Nanobody variants against a Hymenobacter DUF3969 protein

The target was a DUF3969 family protein from Hymenobacter, possibly a single domain of it: MSAPFRLVLDASSYKQLVLALSEDASATFLQQPSDLPHHQKELLLSRHQAEAILDALEDLLCIKGITNGEINAYGMWLEPLINLINEPLQD

The starting nanobody, numbered sequentially along the chain, was: QVQLVESGGGLVQPRGSLRLSCAASGFTFSIYLMSWYRQAPGKEREMVSTISPKRGYTNYSDSVKGRFTISRDNAKNTVYLHMNSLKPEDTAVYYCNARRYGDNPWGQGTQVTVSS

This is the structural model for those sequences.
Amino acid sequence: MSAPFRLVLDASSYKQLVLALSEDASATFLQQPSDLPHHQKELLLSRHQAEAILDALEDLLCIKGITNGEINAYGMWLEPLINLINEPLQD
Amino acid sequence: QVQLVESGGGLVQPRGSLRLSCAASGFTFSIYLMSWYRQAPGKEREMVSTISPKRGYTNYSDSVKGRFTISRDNAKNTVYLHMNSLKPEDTAVYYCNARRYGDNPWGQGTQVTVSS
Repeated sequence: MSAPFRLVLDASSYKQLVLALSEDASATFLQQPSDLPHHQKELLLSRHQAEAILDALEDLLCIKGITNGEINAYGMWLEPLINLINEPLQD
Repeated sequence: QVQLVESGGGLVQPRGSLRLSCAASGFTFSIYLMSWYRQAPGKEREMVSTISPKRGYTNYSDSVKGRFTISRDNAKNTVYLHMNSLKPEDTAVYYCNARRYGDNPWGQGTQVTVSS
């Protein structure tokens, strides 16, 4: 039993997540969201899957989200997604 | 109370080495992206190196690549900068920075002086 993680995103954040991870092998399960009211998407993830997404996003922030020591537009685009996934994993 | 405290600075000869440390407290260190910056007199603060929270992916400025190594120890809430092959142009105050969405604390800095 390893799918306790319910991730709910608006449609634009879901598209951002899919685009950010488009070349990551761990992203294949992102292709199967459920639709919810009010333009939201639901992903049911194992803890391992959620941790893999978080790790990949944090690496992208380090690799692409910082220019000349400042968080750039790409990094500001990523940070809300990182926080959405990281907060429930702290439990 | 959030704190970042740098240490390990000093006076060193060219081609020498130093290790800087930054001890963190008052926040969940393991989820923050950690960075070293430096500021020489009369210049703007510039990024030196950055390390991601969990897997430790790193980013270096071109001026320090191959000479400096950033590392972190999440059990000790500490980030390090190992500086090798030091040059006079590395003379600066070195600052530790932590970053997470909406939160960006800084340390007070430690002086590194490389004699010319």

Every structure and effect described here was computed, and none rests on a binding measurement.

The first variant, T28V, changed a CDR1 threonine that only grazed the target's Q90. Predicted affinity was essentially unchanged, and the starting sequence remained the working design. The valine made no lasting contact, which suggested that little depended on the hydroxyl it replaced.

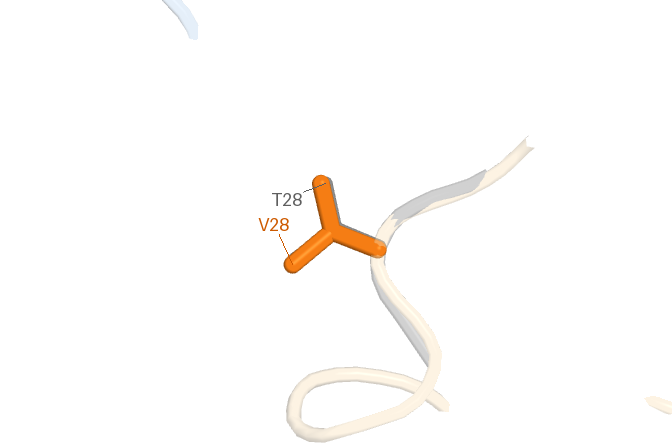
T28V with the old binder laid onto the new pose, in the close-up colours of gray for the old side chain, orange for the new and blue for target residues, none of which is near enough to draw here. Throughout, dashed lines are the polar contacts of just the one model drawn; the text counts only contacts that most of the models share.

K54M replaced a CDR2 lysine that lay just within reach of the target's D55. The variant scored below the working design and could not be placed reliably on the target. Methionine is about as long as lysine but uncharged, so even a loosely held positive charge may have mattered beside that aspartate.

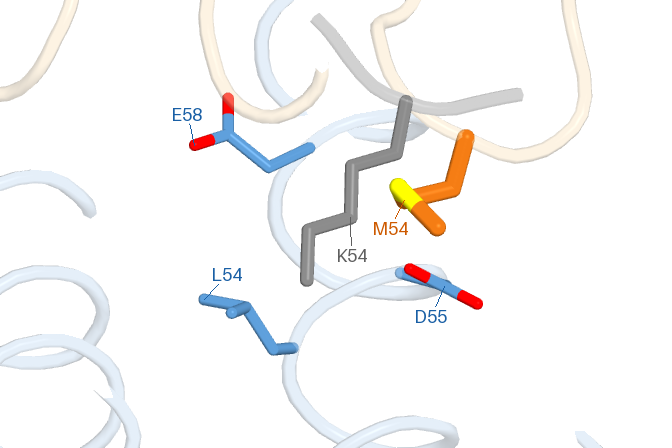
K54M beside target residues L54, D55 and E58.

In CDR2, S52 hydrogen-bonded to the target's D59 and rested against its C62. With S52N, predicted affinity was lower, and no dependable binding mode emerged. Asparagine can also form hydrogen bonds, but its larger amide probably did not fit the space that held the serine hydroxyl.

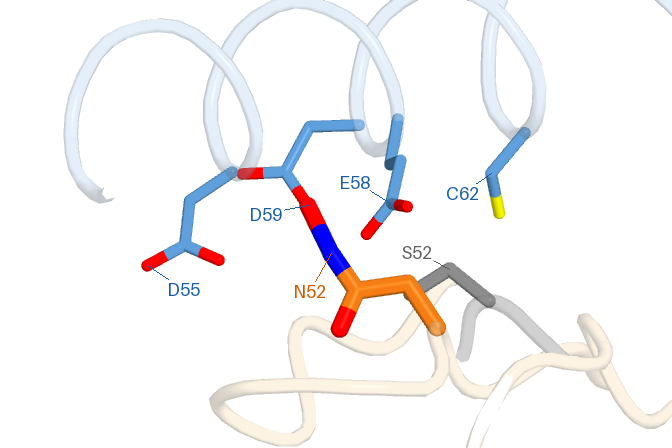
S52N with target residues D55, E58, D59 and C62.

I51L+Y101E combined changes at a CDR2 isoleucine that brushed the target's C62 and a CDR3 tyrosine that lay against its N83. The pair scored below the working design, with an uncertain placement. A glutamate near the target's E79 could have been repelled, though the two changes could not be separated here.

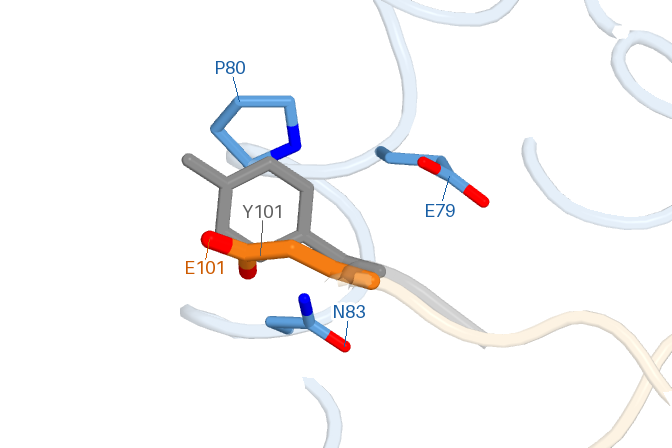
Y101E laid onto the earlier design's pose, near target residues E79, P80 and N83.

L33N altered the CDR1 leucine that sat on the target's L61, C62 and I66. Predicted affinity fell, and the model found no convincing pose. Those residues form a nonpolar patch, where an amide would probably give up its water without finding good hydrogen-bond partners.

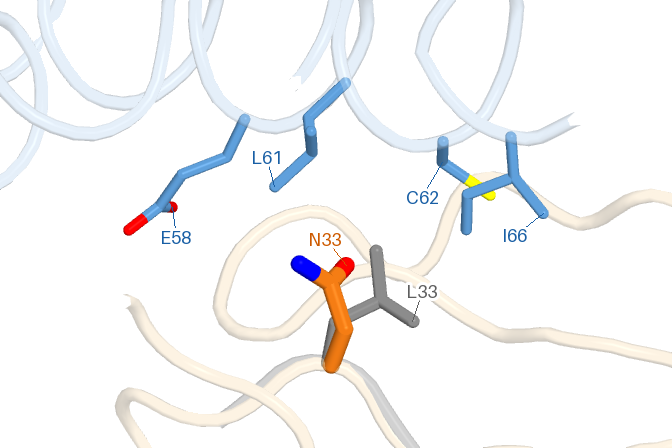
L33N laid onto the earlier design's pose, facing target residues L61, C62 and I66.

L33N+P53D paired that same change with one at the CDR2 proline, which leaned on the target's E58. This too scored below the working design and lacked a trustworthy pose. L33N had already lowered predicted affinity alone, so the aspartate's role was unclear, although it would have put one acid beside another.

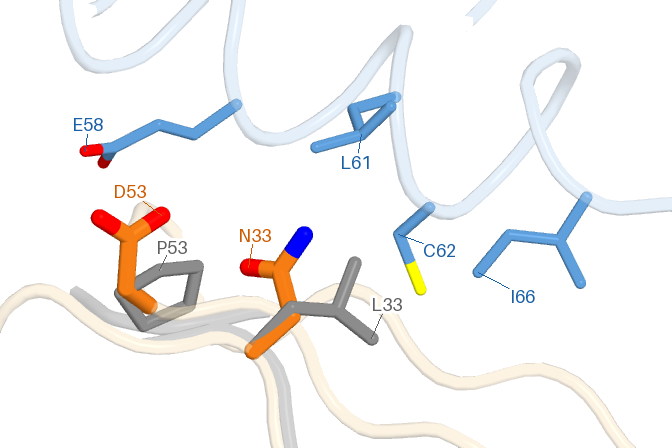
L33N+P53D laid onto the earlier design's pose, with target residues E58, L61, C62 and I66.

L33I+K54E changed both the leucine on the target's L61, C62 and I66 and the lysine near its D55. Predicted affinity was lower, and the docking was unresolved. Reversing the charge beside an aspartate was a plausible cause, but isoleucine's branching close to the backbone might also have spoiled the fit.

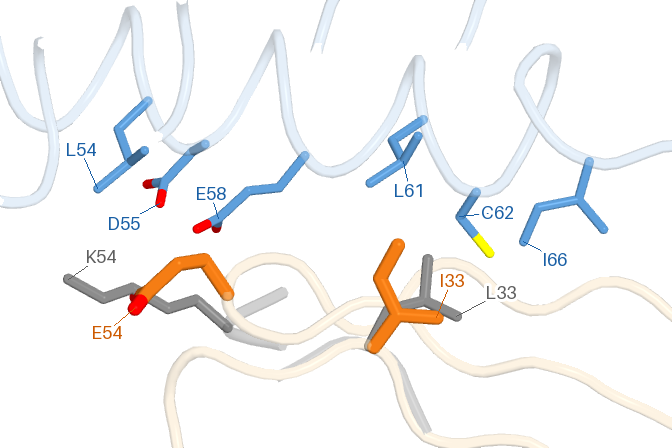
L33I+K54E laid onto the earlier design's pose, with target residues L54, D55, L61, C62 and I66.

K54R gave the binder a different base in place of the lysine that skimmed the target's D55. It scored above the starting sequence and became the working design. The arginine formed a salt bridge with D55 and packed against both that residue and the target's L54. Its longer reach and broad guanidinium group probably turned a loose attraction into a direct pairing. Meanwhile the binder's S52 lost its packing against the target's C62, as did the binder's R55 against D59.

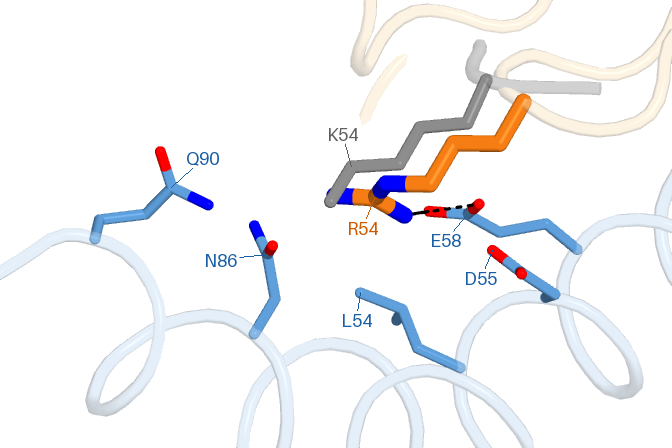
K54R with target residues L54, D55 and E58.

I51L was then made alone, at the isoleucine on the fringe of the target's C62. Predicted affinity dropped, and the change was discarded. Leucine touched C62 just as lightly, while the binder's S52 regained that cysteine and its R54 slipped off the target's L54. These contacts did not clearly explain the loss, which may have come from a shift in how the loop was supported.

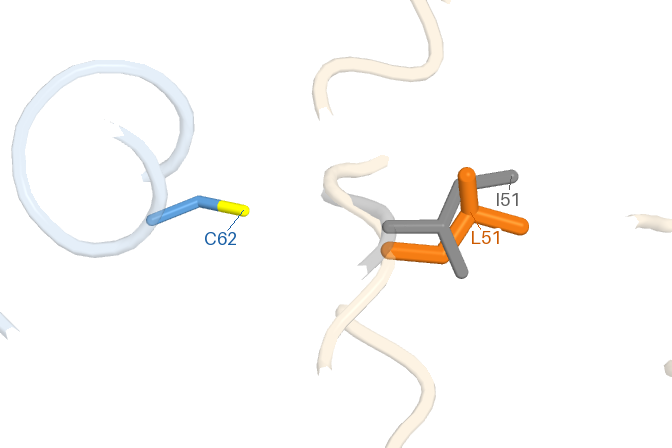
I51L next to target residue C62.

Y57S removed a CDR2 aromatic ring that lay across the target's D59 and I63. Predicted affinity was higher, so the working design now carried K54R+Y57S. The serine kept contact with I63 and hydrogen-bonded to D59. The binder's S52 again packed against the target's C62, and its R55 against A56 and D59, although its Y37, T50 and R54 each lost some packing. Removing the ring may have let CDR2 settle more comfortably against the helix.

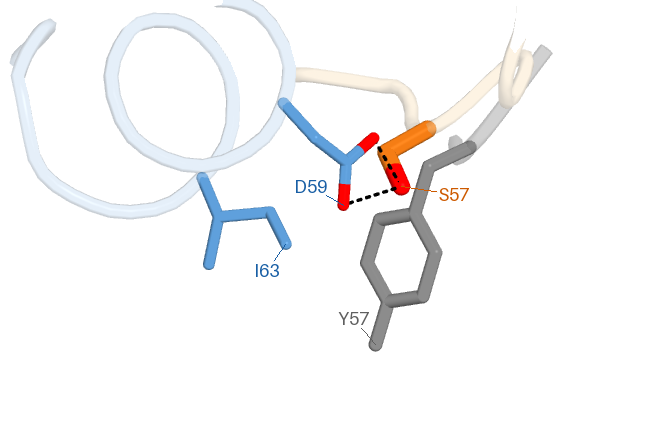
Y57S with target residues D59 and I63.

By this point the binder's R55 made a salt bridge with the target's D24 and lay along its D55, A56 and D59. R55K scored below the working design. Lysine retained only the packing against D59, with no bridge to D24. Since the charge was the same, arginine's length and flat end group were the likely advantage.

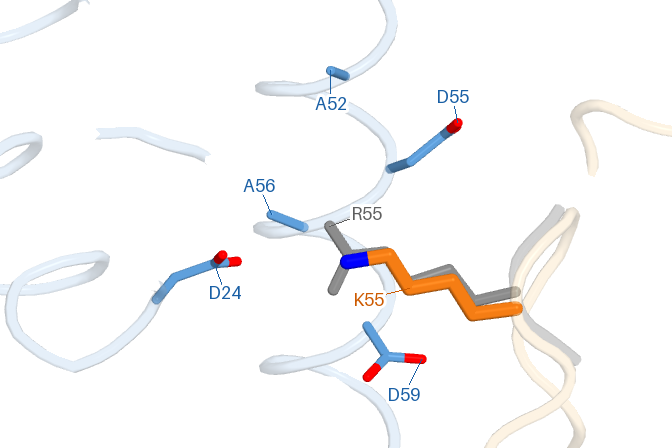
R55K among target residues D24, D55, A56 and D59.

S52N+R55P replaced the serine bonded to the target's D59 along with the arginine bridging to its D24. Predicted affinity was far lower, and no reliable complex was obtained. S52N had been unfavorable alone in the starting sequence, and proline would both remove the charge and constrain the loop, so each may have contributed.

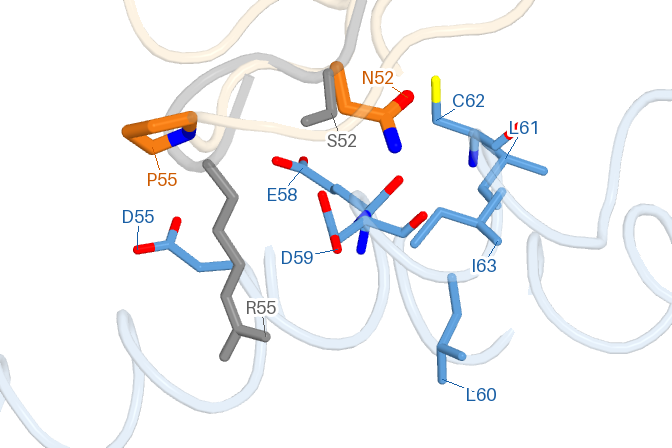
S52N+R55P laid onto the earlier design's pose, with target residues D55, E58, D59 and C62.

Y101H put a smaller ring in place of the CDR3 tyrosine resting on the target's N83. It scored level with the working design and was not adopted. Histidine hydrogen-bonded to N83 and packed against the target's I82, while in CDR2 the binder's S52 gained packing on D59 and its R55 lost packing on the target's D55. Either ring appeared adequate here.

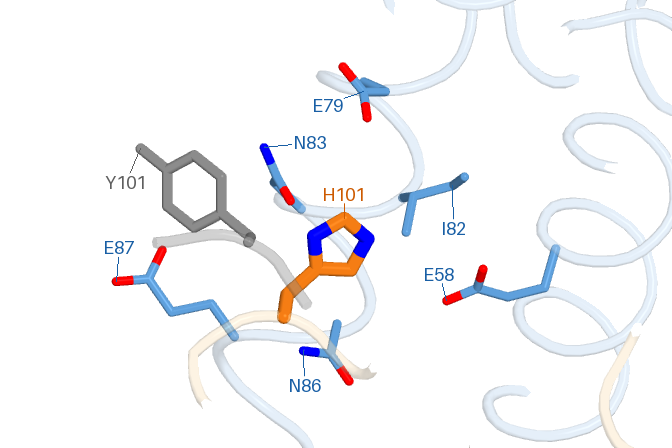
Y101H with target residues E79, I82 and N83.

P53F+R54Y placed aromatic rings where the binder's proline met the target's E58 and its arginine paired with the target's D55. The variant scored far below the working design and had no credible pose. Crowding against the helix and loss of the positive charge were both plausible, and their shares remained unknown.

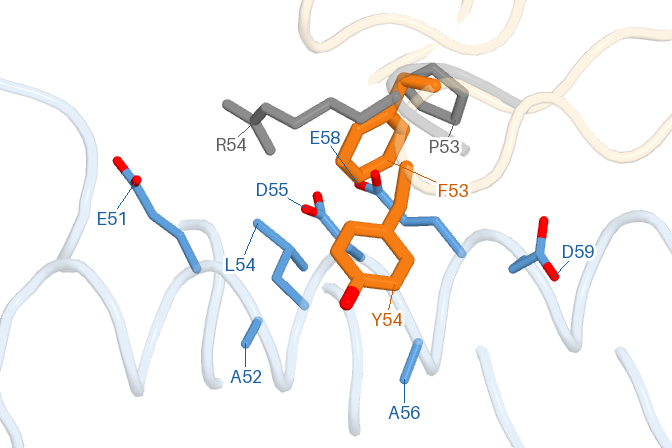
P53F+R54Y laid onto the earlier design's pose, with target residues L54, D55, E58 and D59.

S52V returned to the serine that bonded to the target's D59 and touched its C62. Predicted affinity fell sharply, leaving the binder's position uncertain. Valine adds bulk and cannot make the side-chain hydrogen bond. Taken with asparagine, this suggested that the site needed something very small, probably with a hydroxyl.

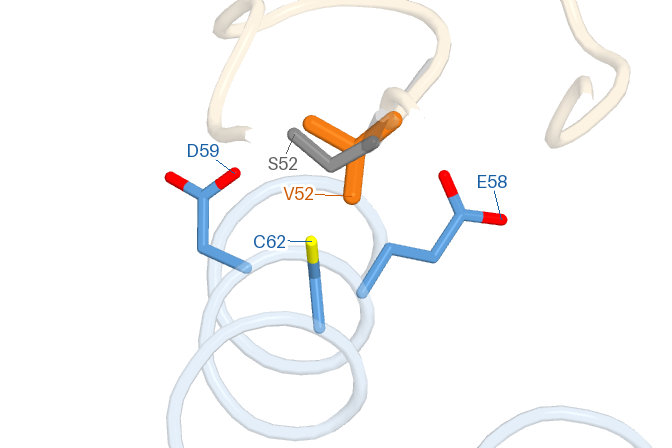
S52V with target residues E58, D59 and C62.

S57M exchanged the serine that hydrogen-bonded to the target's D59 and contacted its I63. Predicted affinity stayed about the same, and serine was kept. Methionine packed against both residues without the hydrogen bond. The binder's R55 gained a salt bridge to D59, and its S52 and Y101 gained packing, while its N59 lost a bond to the backbone of the target's I66. Neither small size nor a hydroxyl therefore seemed essential, and the earlier gain may have come mostly from shedding tyrosine's rigid ring.

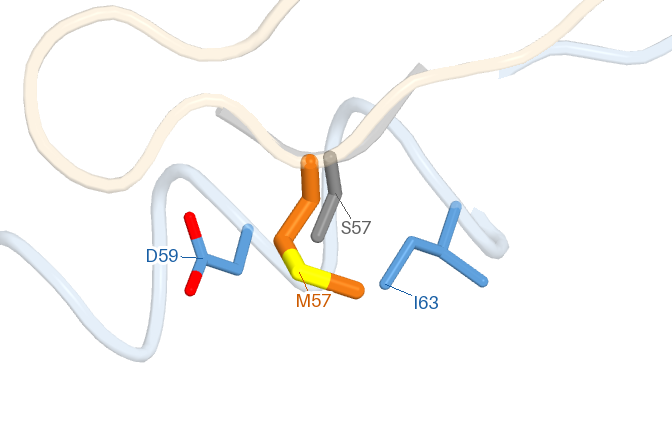
S57M with target residues D59 and I63.

R54K+R100D changed the arginine paired with the target's D55 and a CDR3 arginine that rested against its Q90. The pair scored far above the working design and took its place. The restored lysine packed against D55, with a backbone hydrogen bond instead of the salt bridge. The binder's D100 packed against the target's E58 and I82 and made a backbone hydrogen bond with N86, despite lying close to the like charges of E58 and E79.

CDR1 also engaged more, with the binder's I31 reaching the target's L54 and its Y32 bonding to N86, while its R55 and Y101 lost packing on the target's D55 and N83, respectively. A shorter residue at binder position 100 may have allowed closer seating, but neither change was tested alone in this background.

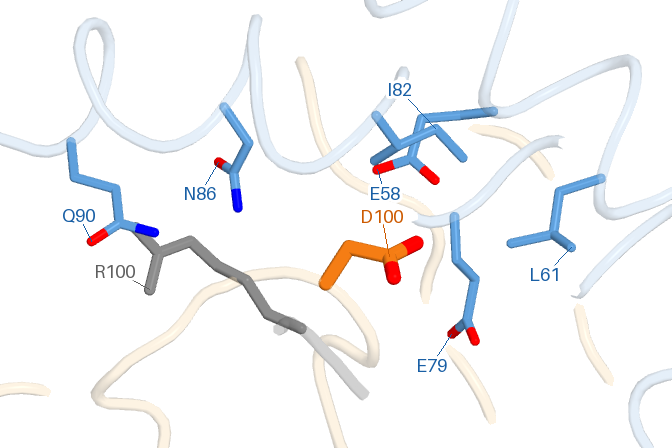
R100D with target residues E58, E79, I82, N86 and Q90.

D100T neutralized the binder aspartate that sat against the target's E58 and I82, near E79. Predicted affinity was comparable, and the working design stayed as it was. Threonine preserved the packing and the backbone bond with the target's N86, and added a hydrogen bond to E58. The negative charge thus seemed dispensable, with compact shape the more likely shared virtue. The contacts did not explain why relieving the repulsion brought no gain.

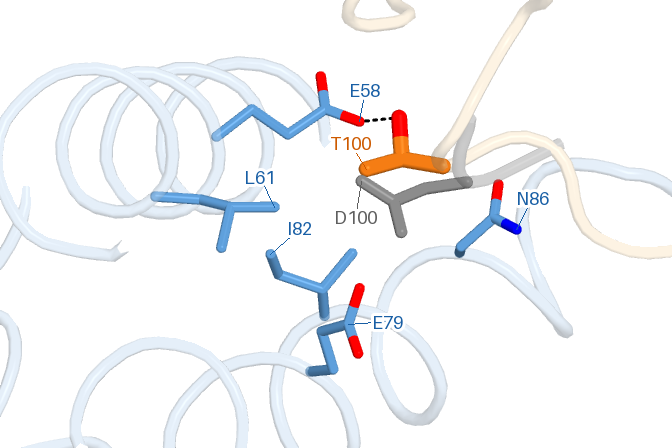
D100T with target residues E58, E79, I82 and N86.

The best design overall carried Y57S+R100D, with position 54 back at its original lysine. It had a confidently modelled interface and far higher predicted affinity than the start. Its sequence was: QVQLVESGGGLVQPRGSLRLSCAASGFTFSIYLMSWYRQAPGKEREMVSTISPKRGSTNYSDSVKGRFTISRDNAKNTVYLHMNSLKPEDTAVYYCNARDYGDNPWGQGTQVTVSS

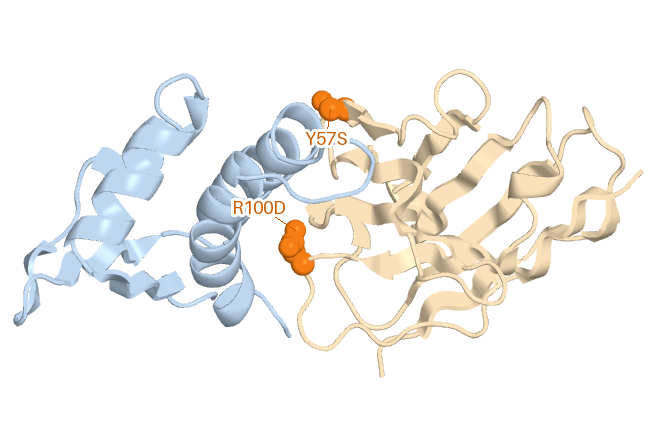
The final complex, with the target in pale blue, the binder in pale orange and the side chains that differ from the start as orange spheres.

The predictions favored a binder that met the target's acidic helix, around D55, E58 and D59, with a closely fitted and positively charged CDR2. That meant serine at binder position 52 to bond with D59, lysine or arginine at 54 beside D55, and arginine at 55 to reach D24. Position 57 did better with serine or methionine than with tyrosine. I51 was best left alone, and P53 was only ever replaced in pairs, both of which scored lower.

On the target's nonpolar patch of L61, C62 and I66, the models favored leucine at binder position 33, with M47, T50 and N59 adding contacts alongside. In CDR3, the binder's R99 paired with the target's E79, and the best-scoring designs had a compact aspartate or threonine at 100, near the target's I82 and N86. Binder positions 28 and 101 tolerated valine and histidine, respectively. The predictions argued against a polar amide at 33, added bulk at 52, loss of the positive charge at 54, and even the conservative swap to lysine at 55.